Variants of a minibinder against ribosomal RNA small subunit methyltransferase I

A lone arginine stood at one edge of the binding site on the target, the bacterial ribosomal RNA small subunit methyltransferase I. Beyond it lay a helical surface rich in alanine and leucine, and then a loop bearing two aspartates. All structures and effects on binding described here came from computational prediction, and none was measured at the bench.

Target sequence: MTPADRSAEQDGEAATDPTDRARLLVVSTPIGNLGDLSARAREALQGADLVVCADTRRTGRLLEALGVDRPLLSLHEHNERSRLPRLLADLAAGRRLALVSDAGTPLLSDPGFLLVRAAAAAGVRVEPVPGASALLAALVVSGLPPQPFTFLGFPPPKRGRRLRLLQQSAELGHTLVLYESPHRLLATLGDCEEVFGKERLAVVARELTKLHEEVVRGALGELRAQFEERAARGSLKGEFVLLLASADFSRRAGS

Starting binder, 65 residues: QNYTRLERKAIRFIDIGIEIARDGREAEKPGAIGYFRSIRNFFFPRGQGKSLIRVLEALIEEVKQ

Computed backbone of the complex, before any changes:
């Protein structure tokens, strides 16, 4: 038997070898509009032996809307290390796992990094199933330079750490992109105004792809005042992407 | 060493399991033990690969301590 014959034989046995069929599919899901779910994402979810997600109730509702009946397992900050051995054993047995987040593209602001890193190190095929990302959606409609950019995720809840992050990031000269929640948006806008100044151009993108989608562009001071007024009326709702122009771009574009 | 293709795959999973077990504490011990048993059972169901089976059994005993 030659090496080529042995390789062909291994390929045949590899077709029946469970470890060669194992997949970790990193699946993007909609950020608010089911029409953004790709055909490949539907197929990946339908074909998975297990769907790994941050919140089984939220993902369960998505699967019901798709007519997909697959087992779910939660994976979040507090259980990722403890569940990693079980998930790796599933992959070793040749199972297909689909990793999703609550919305959009996994790993950016959700757990799953340890699983992806371990699967890759084990030689398991890790495949992206591309789709919606609030980061990219906000960036491309912002009117700010789309590159270079720095994605900062959700900034730290403690003000001192948040200010240090913003100050360090200001030195990059990049468009900065942050995620925020309604209850933290005002604090983060205030810290941004302190670090970047009231005249810095910024964008608040809200509820992207949803019925009440909104993109508000202007100087930080004006945006902060506007959103403070909304919060006072109890109308500060939804999920937010905050983008900040570089000093150079903001100066050139005028205020 | 002259490991087969299947044994080389098993070694990758064993190495990752070692890292997980060394980082883990009491809540994670049953998961690590189950993991090494699954690797043994999946890759060496008929007892072939005796050196790697011994490694896996030693790892299980180490985690139990």
């Amino acid at each position: 038997m030659t090496p080529a014959d042995r390789s062909a034989e291994q390929d045949g046995e590899a077709a029946t070898d469970p470890t060669d069929r194992a997949r970790l599919l990193v699946v993007s899901t909609p950020i608010g509009n089911l029409g953004d779910l790709s055909a490949r994402a539907r197929e990946a979810l339908q074909g998975a032996d297990l769907v790994v997600c941050a919140d089984t109730r939220r993902t369960g509702r998505l699967l019901e809307a798709l007519g997909v009946d697959r087992p779910l397992l939660s994976l979040h900050e507090h259980n990722e290390r403890s569940r990693l051995p079980r998930l790796l054993a599933d992959l070793a047995a040749g199972r297909r796992l689909a990793l999703v987040s609550d919305a959009g593209t996994p790993l950016l602001s959700d757990p799953g990094f340890l699983l992806v890193r371990a699967a890759a190190a084990a030689g398991v095929r890790v495949e992206p199933v591309p789709g919606a990302s609030a980061l990219l959606a906000a960036l491309v409609v912002s009117g700010l330079p789309p590159q270079p950019f720095t994605f900062l995720g959700f900034p730290p809840p403690k003000r001192g750490r948040r200010l240090r992050l913003l100050q360090q990031s200001a030195e990059l000269g990049h468009t900065l992109v942050l995620y925020e929640s309604p209850h933290r948006l005002l604090a983060t806008l205030g810290d941004c105004e302190e670090v970047f100044g009231k005249e810095r151009l910024a964008v608040v993108a809200r509820e992207l792809t949803k019925l009440h989608e909104e993109v508000v562009r202007g100087a930080l001071g004006e945006l902060r005042a506007q959103f403070e007024e909304r919060a006072a009326r109890g109308s500060l709702k939804g999920e937010f992407v905050l983008l900040l122009a570089s000093a150079d771009f903001s100066r050139r574009a005028g205020s | 060493q002259n490991y087969t293709r299947l044994e080389r795959k098993a070694i990758r999973f064993i190495d990752i399991g070692i890292e997980i077990a060394r980082d883990g504490r009491e809540a994670e011990k049953p998961g690590a033990i189950g993991y090494f048993r699954s690797i043994r059972n999946f890759f060496f169901p008929r007892g072939q690969g005796k050196s790697l089976i011994r490694v896996l059994e030693a790892l299980i005993e180490e985690v139990k301590q």

The binder faced the site with its first two helices. Each step made one or two substitutions in the running best, which at first was the starting design.

The first step combined Y35→W and I39→F in the binder's second helix. Y35 had rested against target P85, L88 and A89, while I39 had only grazed target A92. The variant was predicted to bind far more loosely than the running best. It could not be placed reliably on the target, so its contacts were unknown. Two enlarged side chains may have crowded the interface, though either could have been responsible alone.

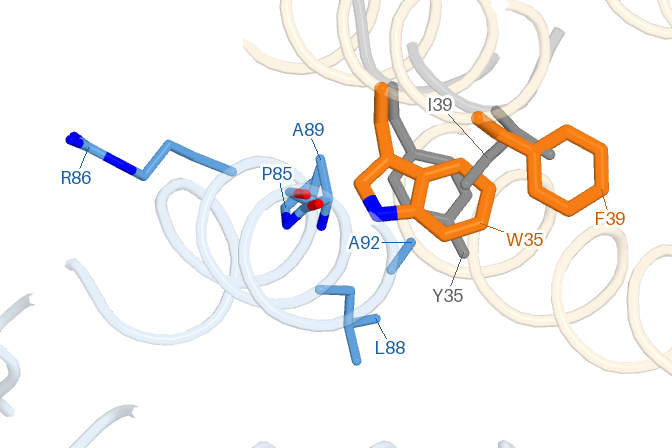
Y35→W and I39→F overlaid on the earlier pose, with old side chains gray, new ones orange, and target P85, L88, A89 and A92 blue. In every panel, a dashed line is a polar contact in that particular model; some don't hold up in repeat predictions, and the text doesn't count them.

The second step made S38→E in the same helix, where the serine had just reached target A89. The variant was modelled as about as good a binder as the running best and was not kept. The glutamate lay more fully against A89, but a charged side chain probably had little to gain from an alanine methyl group.

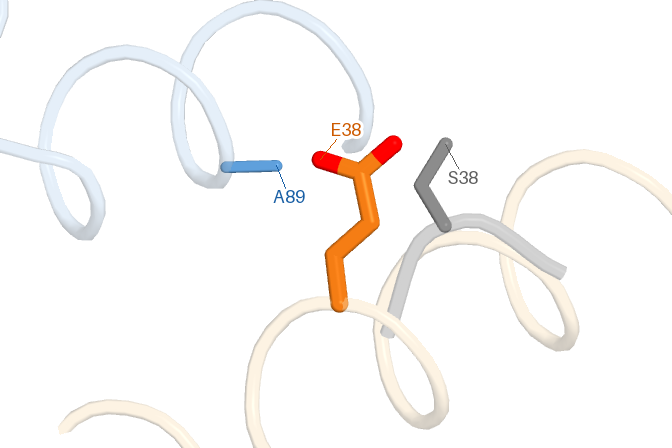
S38→E beside target A89.

Next came F42→M, replacing a second-helix ring that had covered target A92 and A93. Binding was expected to stay roughly level, and the running best was unchanged. Methionine met the same alanines, which suggested that this patch did not require an aromatic partner.

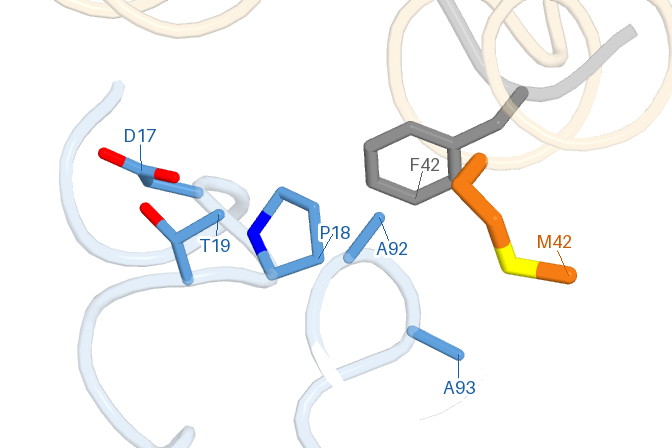
F42→M with target P18, T19, A92 and A93.

The fourth step paired R12→Y in the first helix with E28→L in the second. R12 had leaned on target A122, and E28 on target R81. Modelled with the target, the variant seemed a much weaker binder and had no dependable placement. Removing an acid near R81 or setting a rigid ring by A122 could each have hurt, and the step did not separate them.

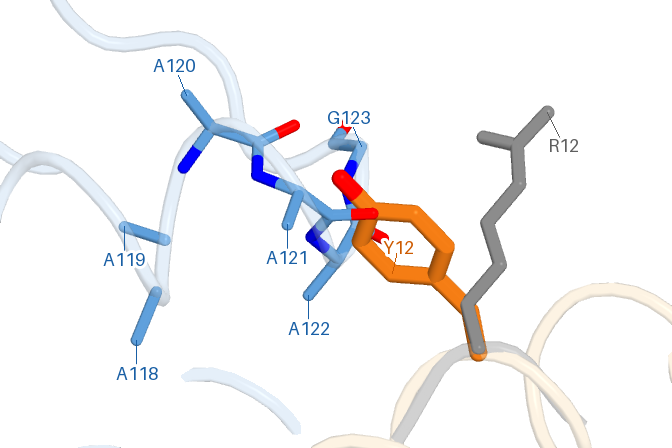
R12→Y overlaid on the earlier pose, near target A118, A121 and A122.

K9→R and F13→Y followed, both in the first helix. K9 had formed salt bridges with target D17 and D20 and a hydrogen bond to target T19, while F13 had touched target A92 and A122. The binder bearing both substitutions was predicted to hold the target far less well than the running best. Its bound arrangement was uncertain. Arginine's broader head may have fitted the acidic loop poorly, or the added hydroxyl may have been awkward in this combination.

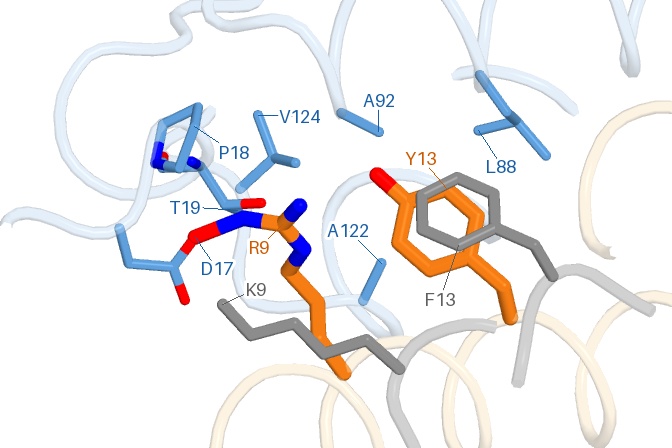
K9→R and F13→Y with target D17, T19, A92 and A122.

The sixth step made G31→Y, at a second-helix glycine that had brushed target P85. The prediction was for looser binding than the running best. The tyrosine did reach target S82 and P85, so lost contact did not explain the result. Accommodating the ring perhaps cost more than its contacts returned.

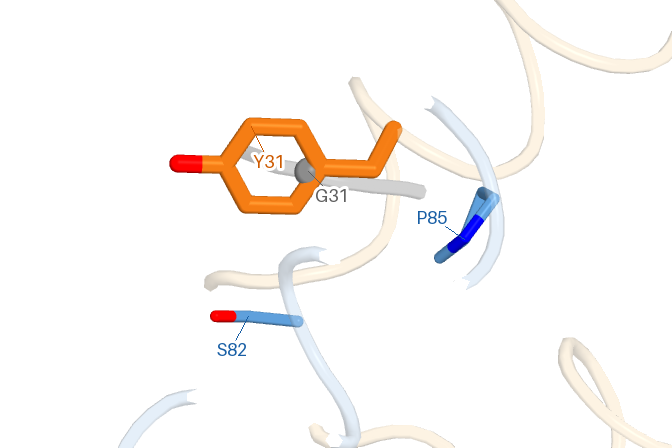
G31→Y beside target S82 and P85.

The seventh step joined D23→T in the first helix to A32→Q in the second. D23 had made a salt bridge with target R81, and A32 had lacked any lasting partner on the target. The variant was computed to be a far worse binder than the running best, with no trustworthy bound structure. Neutral threonine could not supply the charge pair, a plausible cause, although the bulkier glutamine may also have contributed.

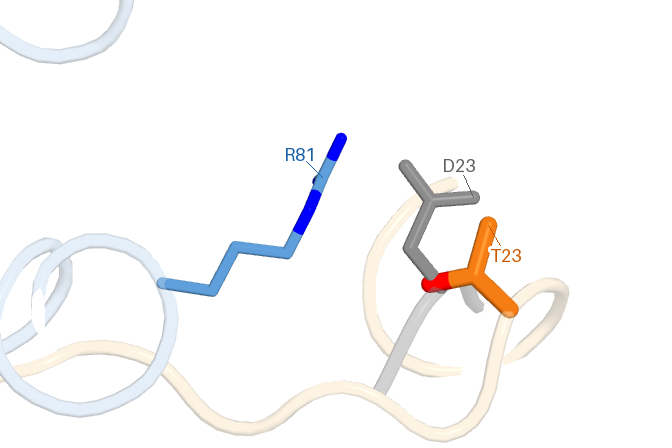
D23→T overlaid on the earlier pose, beside target R81.

The eighth step made F42→I, again replacing the ring over target A92 and A93. Binding was expected to increase greatly, and the variant became the running best. Isoleucine kept both alanines and also reached target P18. Its compact, branched shape may have fitted this shallow surface better than either a flat ring or flexible methionine.

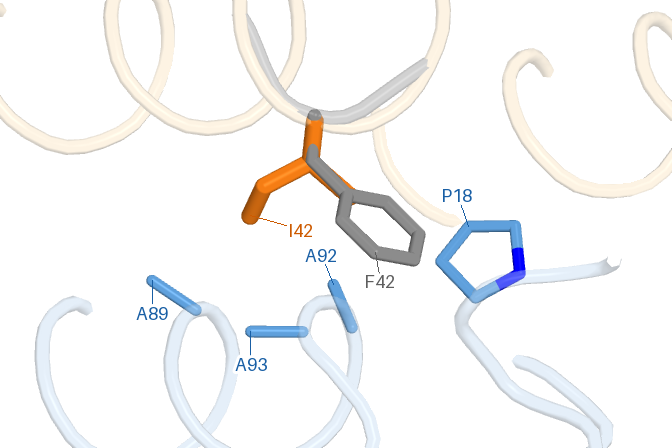
F42→I with target P18, A92 and A93, the old binder overlaid on the new pose.

With I42 carried forward, the ninth step made K9→H and R12→P. K9 had engaged target D17, T19 and D20, and R12 had lain against target A122. In the modelled complex, the variant seemed a far weaker binder. H9 made hydrogen bonds to D17 and T19 but no salt bridges, and P12 still met A122. Elsewhere, binder I16 lost target A122 and binder I42 lost target P18. The missing charge pairs and a helix distorted by proline were both likely causes.

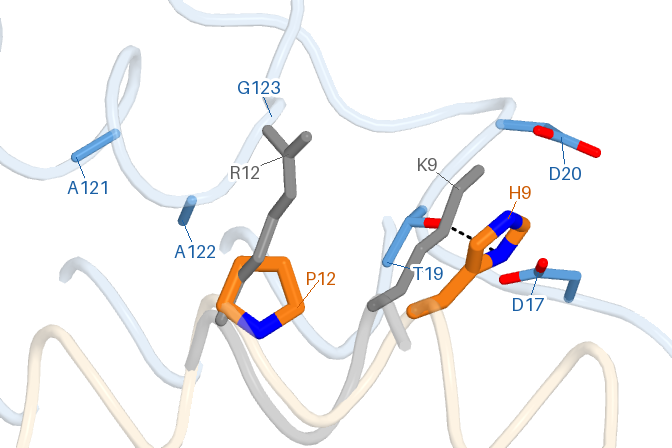
K9→H and R12→P with target D17, T19, D20 and A122.

The tenth step made E28→Q, at a glutamate that by then rested on target S82. This binder was predicted to hold on about as well as the running best and was not adopted. Glutamine only skimmed target R81 and S82, which suggested that neither the charge nor close contact mattered much here.

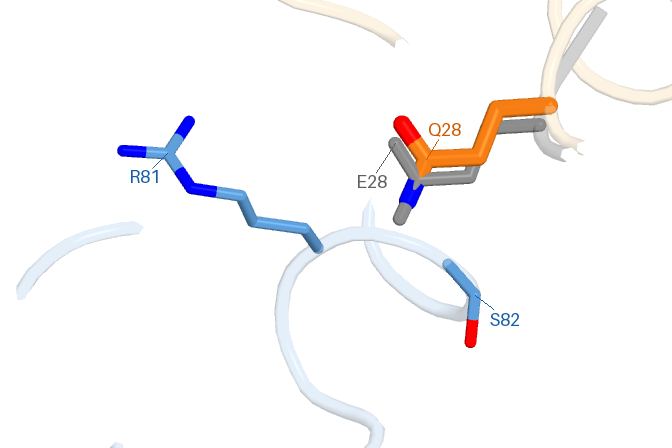
E28→Q beside target R81 and S82.

Y35→L came next, replacing the ring that spanned target P85, L88 and A89. Predicted binding was far looser than for the running best. Leucine touched the same residues, so the list of partners did not explain the drop. Tyrosine's broad, flat face probably covered this stretch of helix in a way the smaller side chain could not.

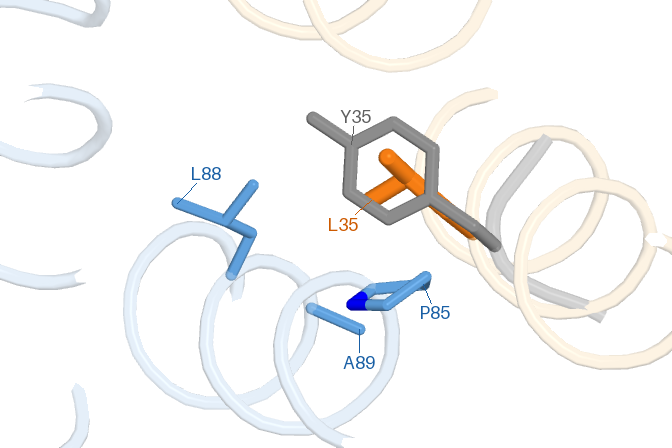
Y35→L against target P85, L88 and A89.

The twelfth step combined I16→V in the first helix with G24→A in the loop after it. I16 had sat among target A118, A121 and A122, while G24 had made no consistent contact. The variant was modelled as a better binder and became the running best, carrying both substitutions forward. V16 met the same alanines, and A24 still had no regular partner, so the contacts gave no explanation. Valine may have fitted more snugly, or alanine may have stiffened the loop, and neither could be credited alone.

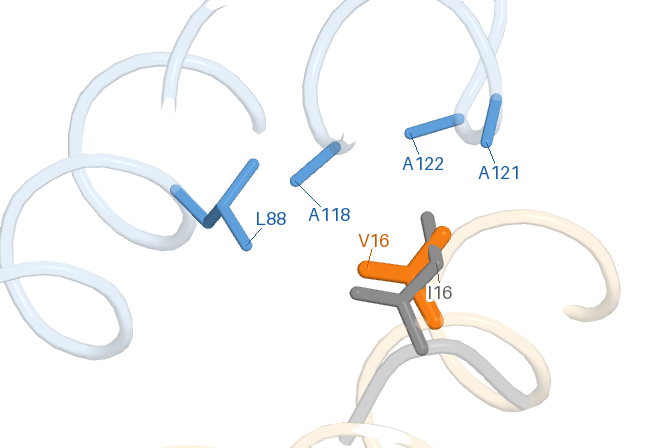
I16→V among target L88, A118, A121 and A122.

F13→N and I39→L were then made together. F13 by now nestled among target T19, L91, A92, A122 and V124, while I39 grazed target A92. Binding was expected to fall sharply relative to the running best, and no reliable complex emerged. A small polar amide would probably have left this mostly nonpolar hollow underfilled, though the leucine's share was unknown.

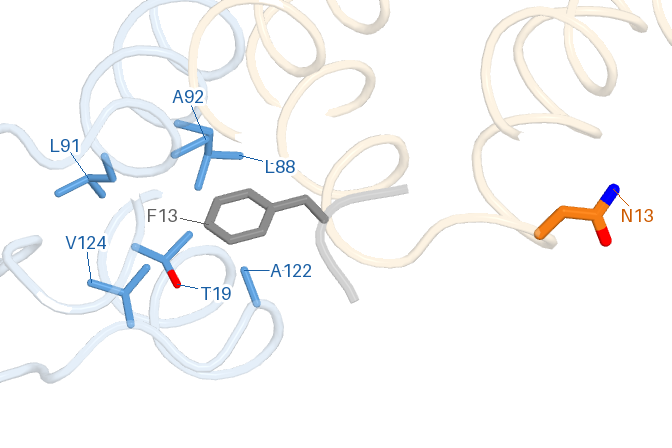
F13→N overlaid on the earlier pose, among target T19, L91, A92, A122 and V124.

The fourteenth step paired R5→K with Y35→H. R5, in the first helix, had formed salt bridges with target D17 and D20, and Y35 had covered target P85, L88 and A89. Once modelled, the variant appeared a much weaker binder, and its position on the target was unresolved. Lysine kept the charge but lacked arginine's reach and forked head, while histidine offered a smaller, more polar ring. Either difference could have mattered.

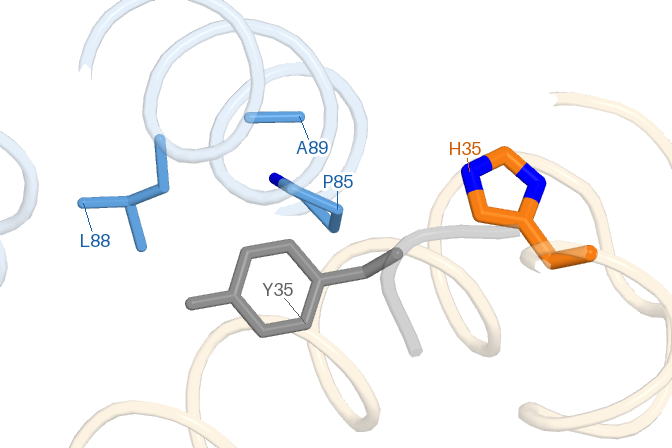
Y35→H overlaid on the earlier pose, against target P85, L88 and A89.

The fifteenth step combined R5→K with A32→V. R5 had paired with target D17 and D20, and A32 had come just within reach of target P85. The binder bearing these was predicted to stick far less well than the running best, with no dependable contacts to inspect. A second poor result with lysine cast suspicion on it, but valine, bulkier and less suited to a helix than alanine, was also a candidate.

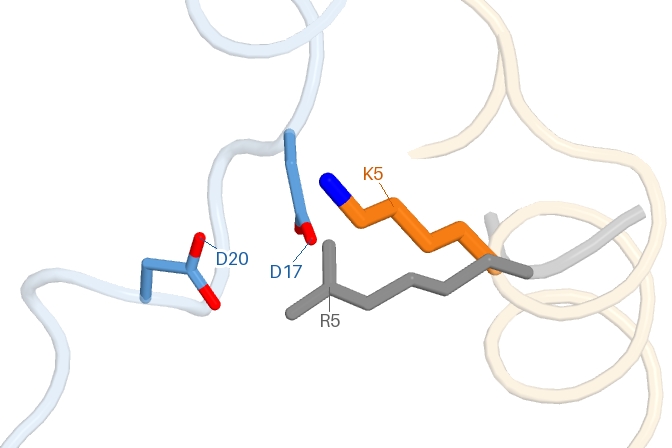
R5→K overlaid on the earlier pose, beside target D17 and D20.

The sixteenth step made F13→Y and D23→E. F13 had filled the hollow of target T19, L91, A92, A122 and V124, and D23 had paired with target R81. Predicted binding was about on par with the running best, which stayed in place. Y13 retained A92, A122 and V124 but not T19 or L91, E23 preserved the salt bridge, and binder L6 lost its contact with target D17. Keeping a ring and an acid apparently sufficed, although opposing effects could have cancelled.

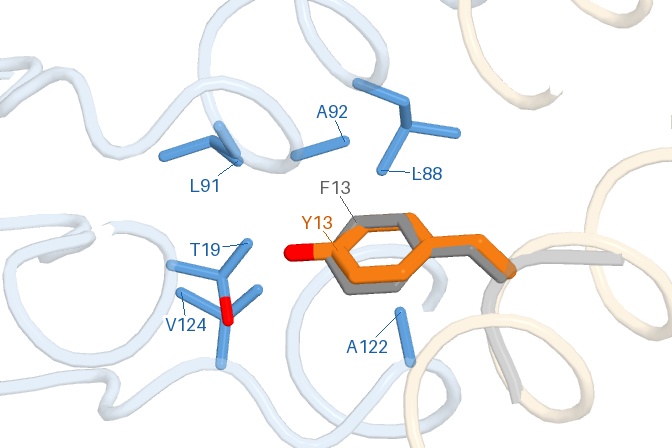
F13→Y among target T19, L91, A92, A122 and V124.

F13→Y was next paired with A32→Y. F13 had occupied that same hollow, and A32 had lightly met target P85. The variant was computed to be a far worse binder than the running best and could not be positioned with any certainty. Since Y13 had been tolerated alongside E23, crowding by the large ring at binder position 32 was the likelier cause, though it was not tested alone.

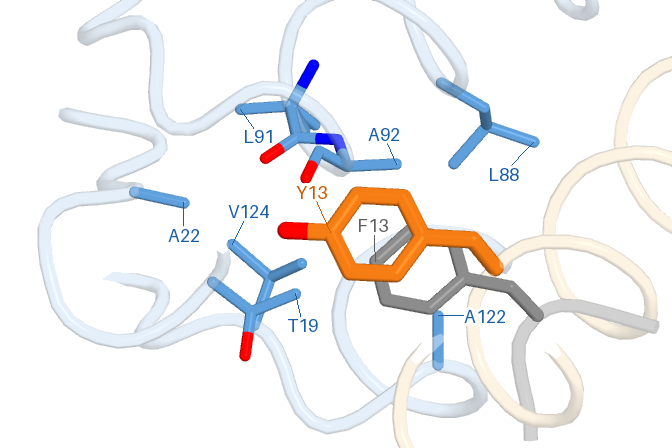
F13→Y overlaid on the earlier pose, with target T19, L91, A92, A122 and V124.

The eighteenth step joined K9→H to I42→L. K9 had held target D17, T19 and D20, and I42 had rested on target A92 and A93. Binding was expected to drop steeply relative to the running best, and the bound geometry was unreliable. Histidine, mostly uncharged near neutral pH, probably gave up the salt bridges, and leucine's different branching may have added to the cost.

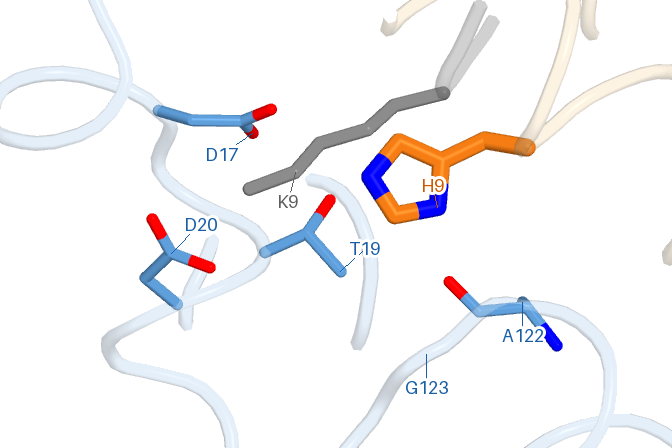
K9→H with target D17, T19 and D20.

The best design overall came from the twelfth step and carried I16→V, G24→A and F42→I. It was predicted to bind far better than the start, and its interface was modelled with confidence.

Final sequence: QNYTRLERKAIRFIDVGIEIARDAREAEKPGAIGYFRSIRNIFFPRGQGKSLIRVLEALIEEVKQ

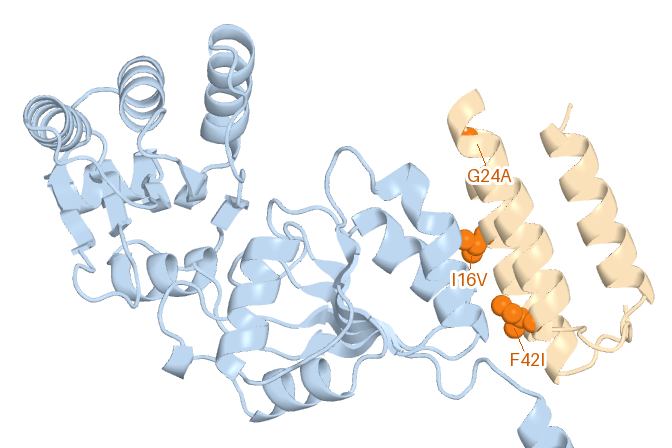
The whole final complex, with the target pale blue, the binder pale orange and the side chains that differ from the start as orange spheres.

Taken together, the predictions favored a closely fitted nonpolar centre with complementary charges at either end. In the centre, they favored phenylalanine at binder position 13 for the hollow around target A92 and A122, with tyrosine tolerated in only one pairing. Valine at binder position 16, facing target A118, A121 and A122, was favored together with alanine in the loop at 24. The clearest preferences, each isolated by a single substitution, were for tyrosine over leucine at binder position 35, across target P85, L88 and A89, and for isoleucine over phenylalanine at 42, on target A92 and A93. The isoleucine's contact with target P18 was absent from the final complex and so seemed dispensable.

At the ends, the predictions favored keeping binder R5 and K9 opposite target D17 and D20, and an acid at binder position 23 opposite target R81, although this evidence came entirely from paired substitutions. Glutamine at binder position 28 and glutamate at 38 made little difference. The predictions argued against tyrosine at binder position 31 and, less directly, against larger residues at 32, proline in the first helix, a small polar residue at 13 and other rings at 35. On this alanine-rich surface, they appeared to favor a well-matched side-chain shape over simply touching more of the target.